# Reshaping a minibinder against a pentapeptide repeat protein

The starting design is a helical minibinder of 79 residues, lying across the strands and loops of a pentapeptide repeat-containing protein from Bacillota. All structures and binding effects described here are computed, and none has been measured.

Target sequence: MDIYIQLKKYTDYSLGLSNEKSKLFYEDTSLNNIIFTNYDLNNSSFLEVNFIECDFSQVYMSGASLCGSTFEECIFKDNVYKKGNSDHAIFKNSNFEGIDAFRTSFYECTFSELTIIDSDMRNCSFSDATFSNVIFKNVNFDSSSFNSSVFKNVKFIDCSFEKLRFNDAIGIESVDFENTNIIIDGETKRYQGNEIKNYF

Starting binder sequence: MKITEEEKKKILEILDELKKKGLLDKFVELVQKGDAEAYNKFKMKQKLVNKVHDKIATLFGMGNDDLPFLKEVVTQALQ

Predicted complex (target, then binder):
């Protein structure tokens, strides 16, 4: 079945434009050059799916599961992805801009060769994740965890951290922090630049 | 709510994936206990459990974070 037919059916059901019940579920397949813009992916499941050159711009996908999926050369812009499950996912050459990922899990994810900018990533789990050649710019990581994560060639620019959670992180000493604030233990203290490393 | 015989068969098929990997007993224990913290920690660490959770949730059009719903349908399927 053409994926765009399924996307339209699910979107119409989700928006109350159709009473025909619909489910959006893919597993163990590849989706290439799909434009998801203007479709509703809330509460959908894409399990161990390989996405290549797909466009997720302006997609609502809260509660969606991307567990074990791979994203190569994908676009994520202006997404709402709250309470999502991206556990064990791989993101490669796939930039993120304007993402609302509040309470989303990225447990044991791999992020490589990408930039994440202007995003809300509060209350996220990045535990056991691997970051290689990644730039974060203007991202809110308050109440998020990077415990047991691995960092290789990573930079945080204009980011925010409340309650630093980098326990057992590998490579954190090499991470570049620029103009990045932290908030510590019941008192708001703001530090700029490399002074953050004094709290690891 | 009452699951259909078709839904029961699909759930049992999905749970068989856990049985083959020796994870079914612990999965059932934690789901029926209803302790969200313990269950979510187990689910997060085990990719297969994570996928099984989401397969069952999708079967019923539910989001990926409803442990009470999962408990209800798994319990019915195992009766």

The binder's fourth helix supplies most of the interface. Its Lys47, Lys51 and Lys55 form salt bridges with an acidic patch made by target Glu27 and Glu48. On the same helix, Asn50 hydrogen bonds to target Asn85 and Asp87, Asp54 to target Ser65 and Asn85, and Thr58 to target Ser45. At one end of this stretch, binder Met44 in the third helix rests against target Tyr107. At the other, binder Asn64 reaches the target backbone from a loop.

Each mutant is made from, and compared with, the best design so far, called the parent sequence.

## 1. What happens when binder Leu59 changes to Asp?

Result: Predicted binding is reduced, and Leu59 stays.

Leu59, in the fourth helix, hydrogen bonds through its backbone to target Lys23. An aspartate could in principle pair with that lysine, but the mutant has no reliably modelled position on the target. Aspartate is a poorer helix former than leucine, which may be part of the cost.

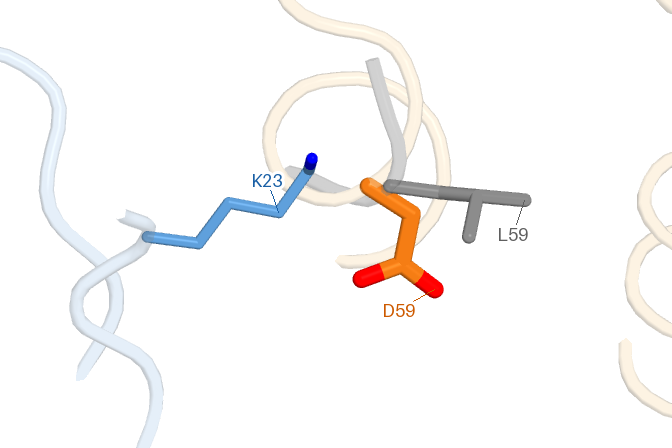
Leu59 to Asp near target Lys23, with the mutant laid onto the parent's pose, the old side chain in gray, the new one in orange and the target in blue. Only one of the repeated predictions is pictured each time, with dashes for its possible hydrogen bonds; the text counts only contacts that most of the models share.

## 2. How does changing binder Met62 to Arg affect the complex?

Result: The change is predicted to destabilize the complex and is dropped.

Met62 sits in the loop after the fourth helix and only grazes target Asn43. With the charged arginine there, the binder's placement becomes uncertain. So slight an original contact does not explain the loss.

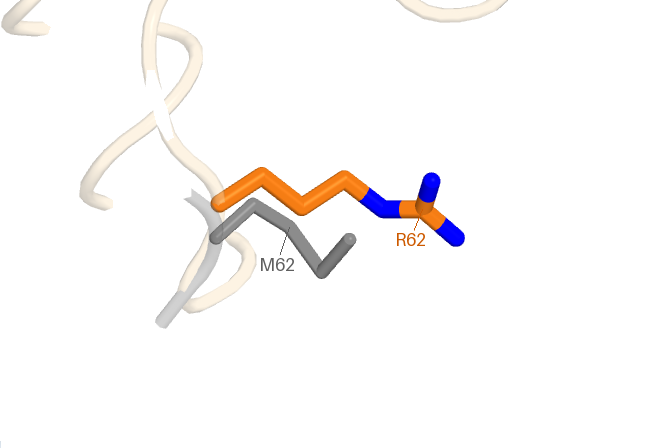
Met62 to Arg, with no target residue near enough to be drawn.

## 3. What do Met44 to His and Lys51 to Arg do to the binder?

Result: Predicted binding is stronger, and both changes enter the parent sequence.

His44 keeps methionine's contact with target Tyr107 and its backbone hydrogen bond to target His88, while also touching and hydrogen bonding to target Asp87. Arg51 retains the salt bridges to target Glu27 and Glu48 and extends them to Asp28. Its broad guanidinium group is well suited to a cluster of carboxylates.

Elsewhere, binder Lys47 loses its salt bridge to target Glu48, and binder Lys10 comes near the like charge of target Lys23. The new polar contacts plausibly outweigh these costs, though neither change can be credited alone.

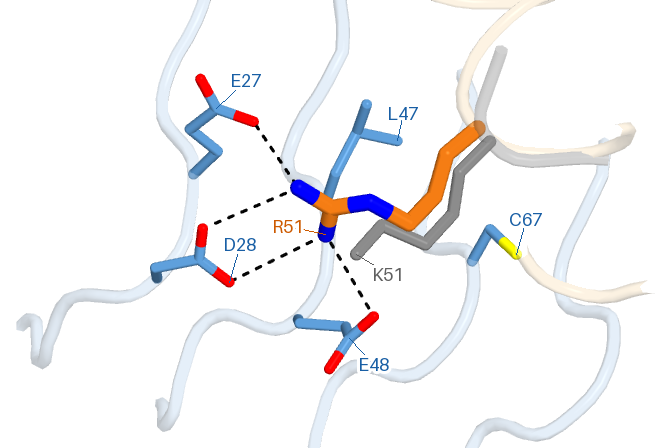
Lys51 to Arg among target Glu27, Asp28, Leu47, Glu48 and Cys67.

## 4. How does the binder fare with His44 to Ser and Thr58 to Leu?

Result: The pair is computed to be strongly unfavorable, so the parent sequence stands.

No dependable bound arrangement emerges. Serine removes the ring that lies against target Asp87 and Tyr107. Leucine removes the hydroxyl that bonds to target Ser45 and adds bulk beside target Phe25. Either change could be responsible.

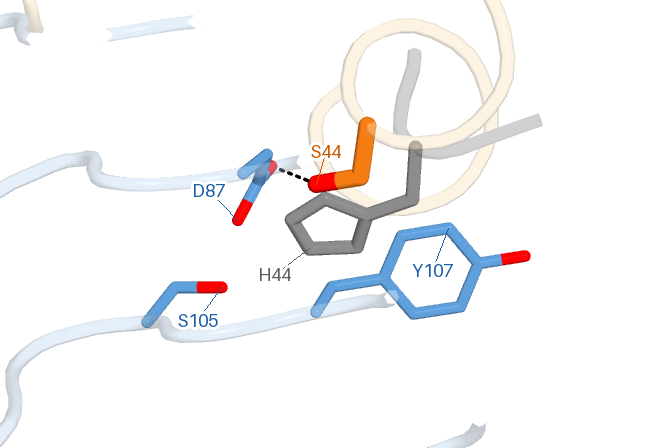
His44 to Ser beside target Asp87, Ser105 and Tyr107.

## 5. What follows from Arg51 to Glu and Met62 to His in the binder?

Result: Predicted binding is much weaker, and neither change is kept.

The mutant cannot be placed with confidence, so only the parent's contacts offer a clue. Glutamate would put a negative charge where Arg51 pairs with target Glu27, Asp28 and Glu48. Repulsion is a likely cause, although the loop change at position 62 may contribute.

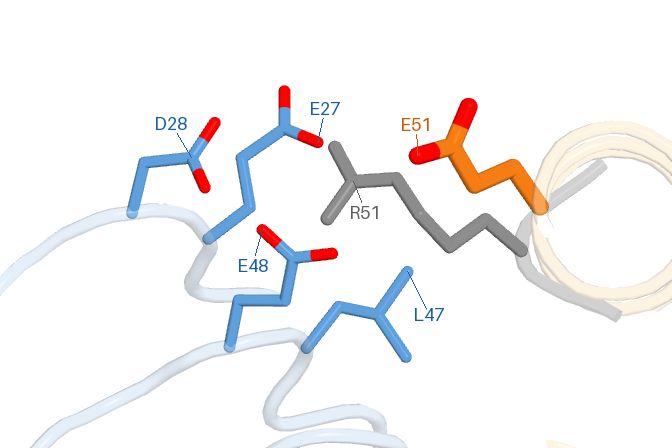
Arg51 to Glu with target Glu27, Asp28, Leu47 and Glu48.

## 6. What if binder Ala57 changes to Lys and Gly61 to Asn?

Result: These changes are expected to enhance affinity, and both are carried forward.

Ala57, in the fourth helix, has no lasting contact with the target. The longer lysine reaches the backbone of target Asn43, Ser44 and Gly63, where carbonyl oxygens can accept hydrogen bonds from its amino group, and it also bonds to target Ser45. In the binder's loop, Asn61 preserves glycine's backbone bond to target Asn43 and adds a bond to the backbone of target Ser22.

Binder Lys10 is no longer close to target Lys23, while binder Asp54 loses its packing against target Ser65 and its bond to Asn85. The gain probably reflects firmer anchoring to the target's loops.

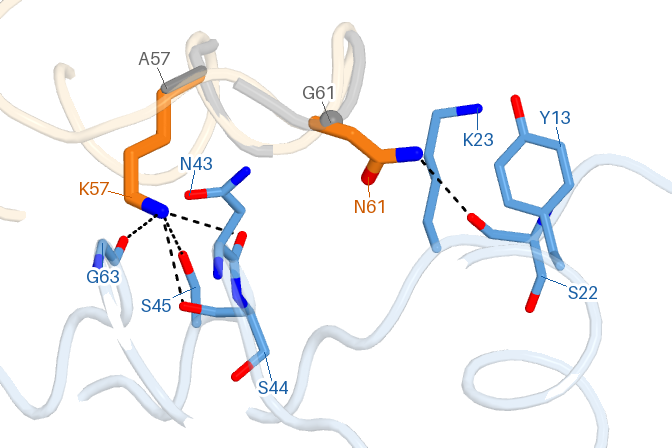
Ala57 to Lys and Gly61 to Asn, with target residues including Ser22, Asn43, Ser44, Ser45 and Gly63.

## 7. How do Gln46 to Ser and Lys47 to Leu affect the binder?

Result: Predicted binding is greatly improved, and this mutant becomes the parent sequence.

Lys47, at the start of the fourth helix, leans on target His88 but no longer has a salt bridge. Leucine fits against both His88 and Glu48 of the target. In the preceding loop, Ser46 brushes target His88, whereas glutamine has no steady partner. Binder Arg51 gains packing against target Glu48, and binder Asp54 recovers its lost contacts with target Ser65 and Asn85.

A nonpolar side chain may be easier to bury here than an unpaired charge, but the two changes are not tested separately.

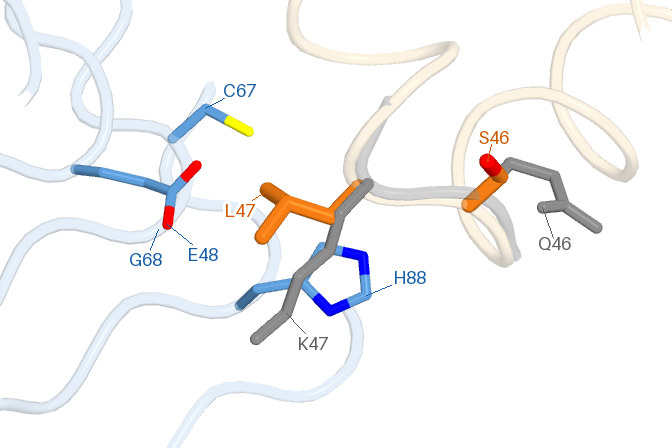
Lys47 to Leu and Gln46 to Ser near target Glu48, Cys67, Gly68 and His88.

## 8. What is the effect of Arg51 to Lys with Thr58 to Ser in the binder?

Result: The pair is expected to reduce affinity and is set aside.

Lys51 still pairs with target Glu27 and Glu48 but loses arginine's contacts with Asp28 and Leu47 there. Ser58, lacking threonine's methyl group, stays against target Phe25 but lets go of Ser45. Binder Lys57 also loses its bonds to target Asn43 and Ser45, and binder Lys43 loses a salt bridge to target Asp87. Even conservative changes appear able to thin this polar network.

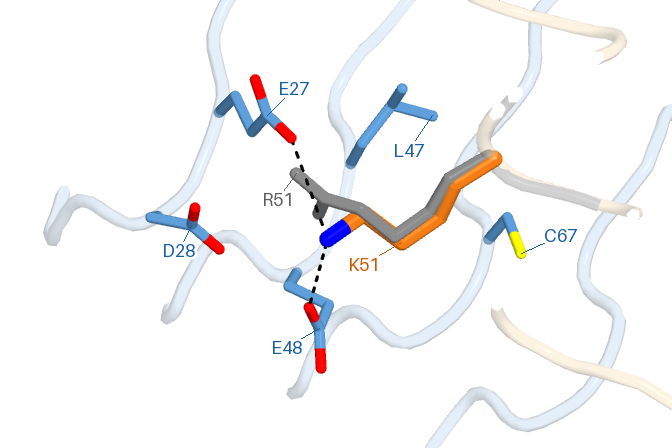
Arg51 to Lys facing target Glu27, Asp28, Leu47, Glu48 and Cys67.

## 9. What happens with binder Leu47 to His and Gly63 to Gln?

Result: The changes are predicted to destabilize the complex substantially, and both are discarded.

His47 gains a hydrogen bond to target His88 but gives up leucine's contact with target Glu48. Gln63, in the binder's loop, remains at the fringe of the interface. The contacts that binder Arg51 and Asp54 gained in mutant 7 disappear. This fits a preference for leucine at position 47, although losing the flexible glycine could also matter.

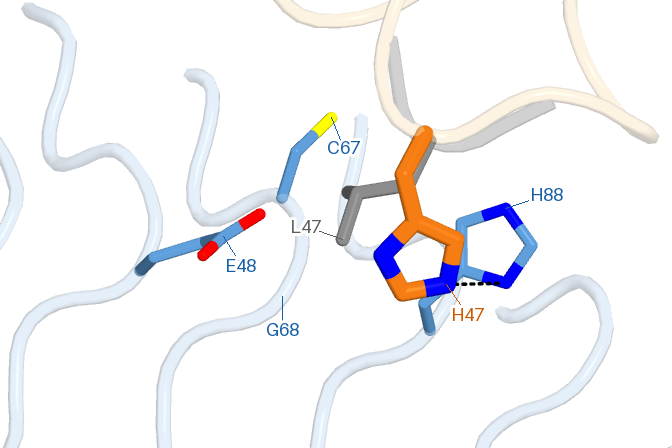
Leu47 to His with target Glu48, Cys67, Gly68 and His88.

## 10. How does the binder respond to His44 to Ser and Met62 to Leu?

Result: Predicted binding is weaker, leaving the parent sequence as it is.

Ser44 keeps the hydrogen bonds to target Asp87 and His88 and the contact with Tyr107, but lacks the ring's packing against Asp87. Leu62, like methionine, only skims target Asn43. Binder Thr58 gains contact with target Lys23, while binder Asp54 loosens its hold on target Ser65 and Asn85. The missing ring is a plausible cause, though an effect from position 62 cannot be excluded.

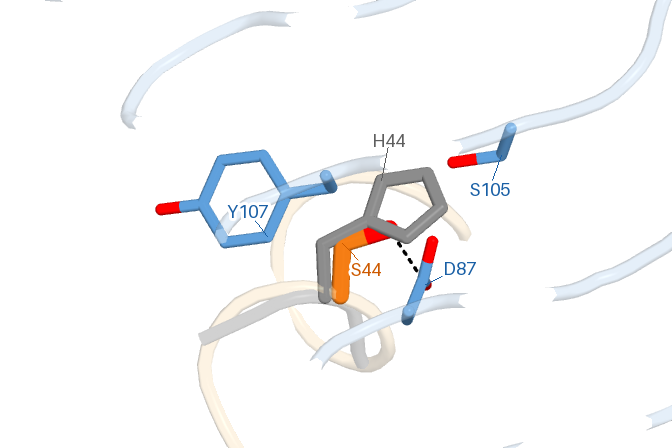
His44 to Ser next to target Asp87, Ser105 and Tyr107.

## 11. What do binder Ser46 to Tyr and Leu59 to Asp do together?

Result: Predicted binding is sharply reduced, and neither change is retained.

Asp59 forms a salt bridge with target Lys23, which leucine hardly touches in this parent. Tyr46, despite its size, makes only glancing contact with target His88. Binder Leu47 gains packing against target Cys67 and Gly68, but binder Lys43 loses its salt bridge and Asp54 loses contacts with target Ser65 and Asn85. As in mutant 1, aspartate may suit the helix poorly, even with a positive partner nearby.

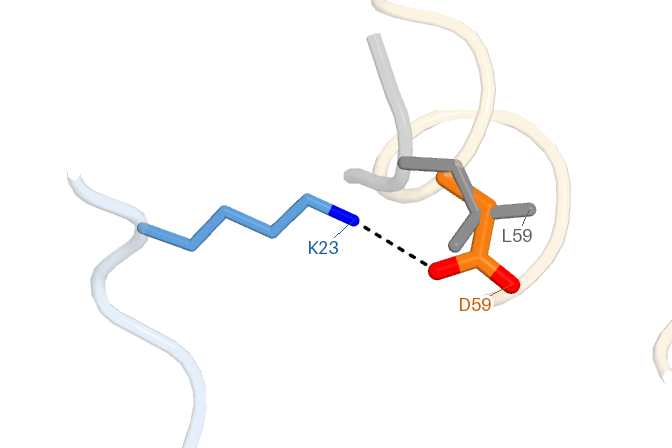
Leu59 to Asp beside target Lys23.

## 12. What if binder Asp54 changes to Glu and Lys57 to Glu?

Result: This combination is computed to be highly unfavorable and is dropped.

Glu54, in the middle of the fourth helix, keeps most of aspartate's contacts but not the hydrogen bond to target Ser65. Glu57 loses all of lysine's bonds, as expected for a carboxylate that cannot donate to backbone carbonyls. Binder Asn61 and Asn64 also lose their bonds to target Ser22 and Gly63, respectively, suggesting that this end of the interface loosens.

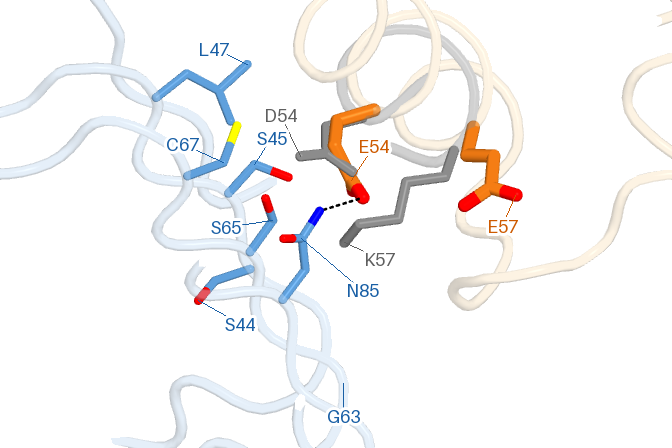
Asp54 to Glu and Lys57 to Glu, with target residues including Ser44, Ser45, Gly63, Ser65 and Asn85.

## 13. How do binder His44 to Asn and Asn50 to Val affect the complex?

Result: They are expected to reduce affinity greatly, so the parent sequence is retained.

In the parent, both residues touch and hydrogen bond to target Asp87. In the mutant, neither does, and binder Lys43 loses its salt bridge there too. Val50 still meets target Cys67, but its nonpolar side chain cannot keep the bond to target Asn85. Stripping Asp87 of these partners is a likely reason for the decline.

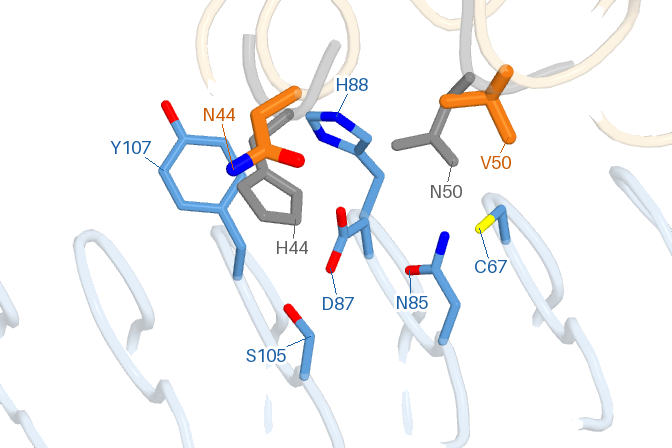
His44 to Asn and Asn50 to Val, with target residues including Cys67, Asn85, Asp87, His88 and Tyr107.

## 14. What happens when binder Asp54 changes to Ala?

Result: The change is predicted to stabilize the complex and joins the parent sequence.

Alanine keeps the contact with target Leu47 while giving up those with target Ser65 and Asn85. The binder's own Leu47 gains packing against target Cys67 and Gly68. Other contacts are lost, including binder Lys43's salt bridge and binder Lys57's bond to target Ser45.

The contacts alone do not explain the gain. Aspartate's hydrogen bonds may not repay the cost of removing its charge from water, and alanine also favors a helix.

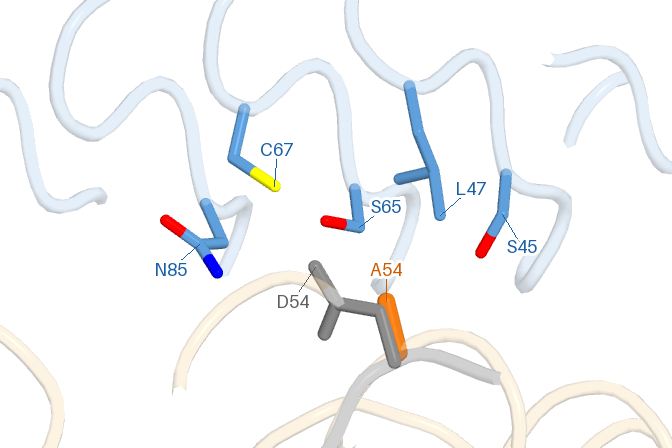
Asp54 to Ala among target Ser45, Leu47, Ser65, Cys67 and Asn85.

## 15. How does the binder fare with Arg51 to Asn and Asn61 to Ser?

Result: Predicted binding is far weaker, and both changes are rejected.

The shorter, neutral Asn51 touches target Leu47 and hydrogen bonds to Glu48, but all of arginine's salt bridges are gone. Ser61 loses the bonds to target Ser22 and Asn43. Binder Asn64 gains contacts with target Gly63 and Ser65, apparently too little to compensate.

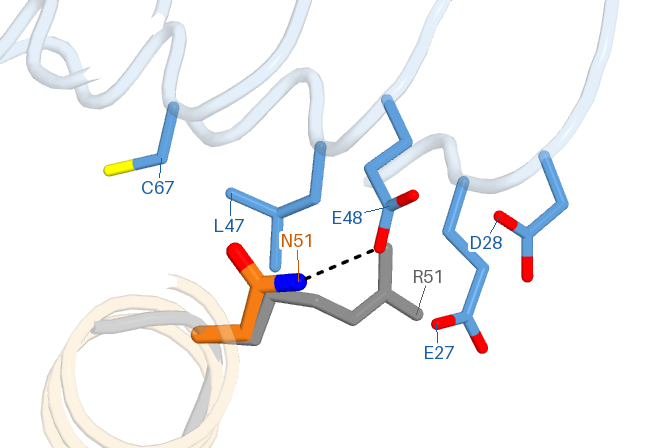
Arg51 to Asn near target Glu27, Asp28, Leu47, Glu48 and Cys67.

## What does this target want from a binder?

The best design is mutant 14, which carries Met44 to His, Gln46 to Ser, Lys47 to Leu, Lys51 to Arg, Asp54 to Ala, Ala57 to Lys and Gly61 to Asn. Its predicted binding is much stronger than the starting design's, and its interface is modelled with confidence.

Final binder sequence: MKITEEEKKKILEILDELKKKGLLDKFVELVQKGDAEAYNKFKHKSLLVNRVHAKIKTLFNMGNDDLPFLKEVVTQALQ

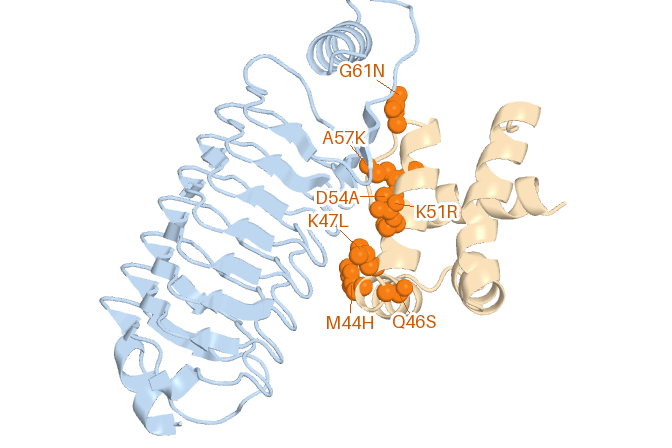
The final complex, with the target in pale blue, the binder in pale orange and side chains that differ from the start as orange spheres.

The predictions favor a helix that presents positive charge to target Glu27, Asp28 and Glu48, through arginine at binder position 51 supported by Lys55. They favor hydrogen bonding side chains on either side: binder His44 and Asn50 for target Asp87, binder Thr58 for target Ser45, and binder Lys57, Asn61 and Asn64 for the backbone of the target's loops. Between these polar anchors they favor nonpolar residues, with leucine at binder position 47 and a small alanine at 54. Of the retained changes, only Ala54 is tested alone, so the other preferences are less certain.

The predictions argue against acidic residues at binder positions 51, 54, 57 and 59, against shrinking His44 or Arg51, and against replacing Met62 merely because it makes little contact. An added hydrogen bond or salt bridge does not guarantee stronger predicted binding, and appears to help most when the side chain also suits the helix and preserves its neighbors' contacts.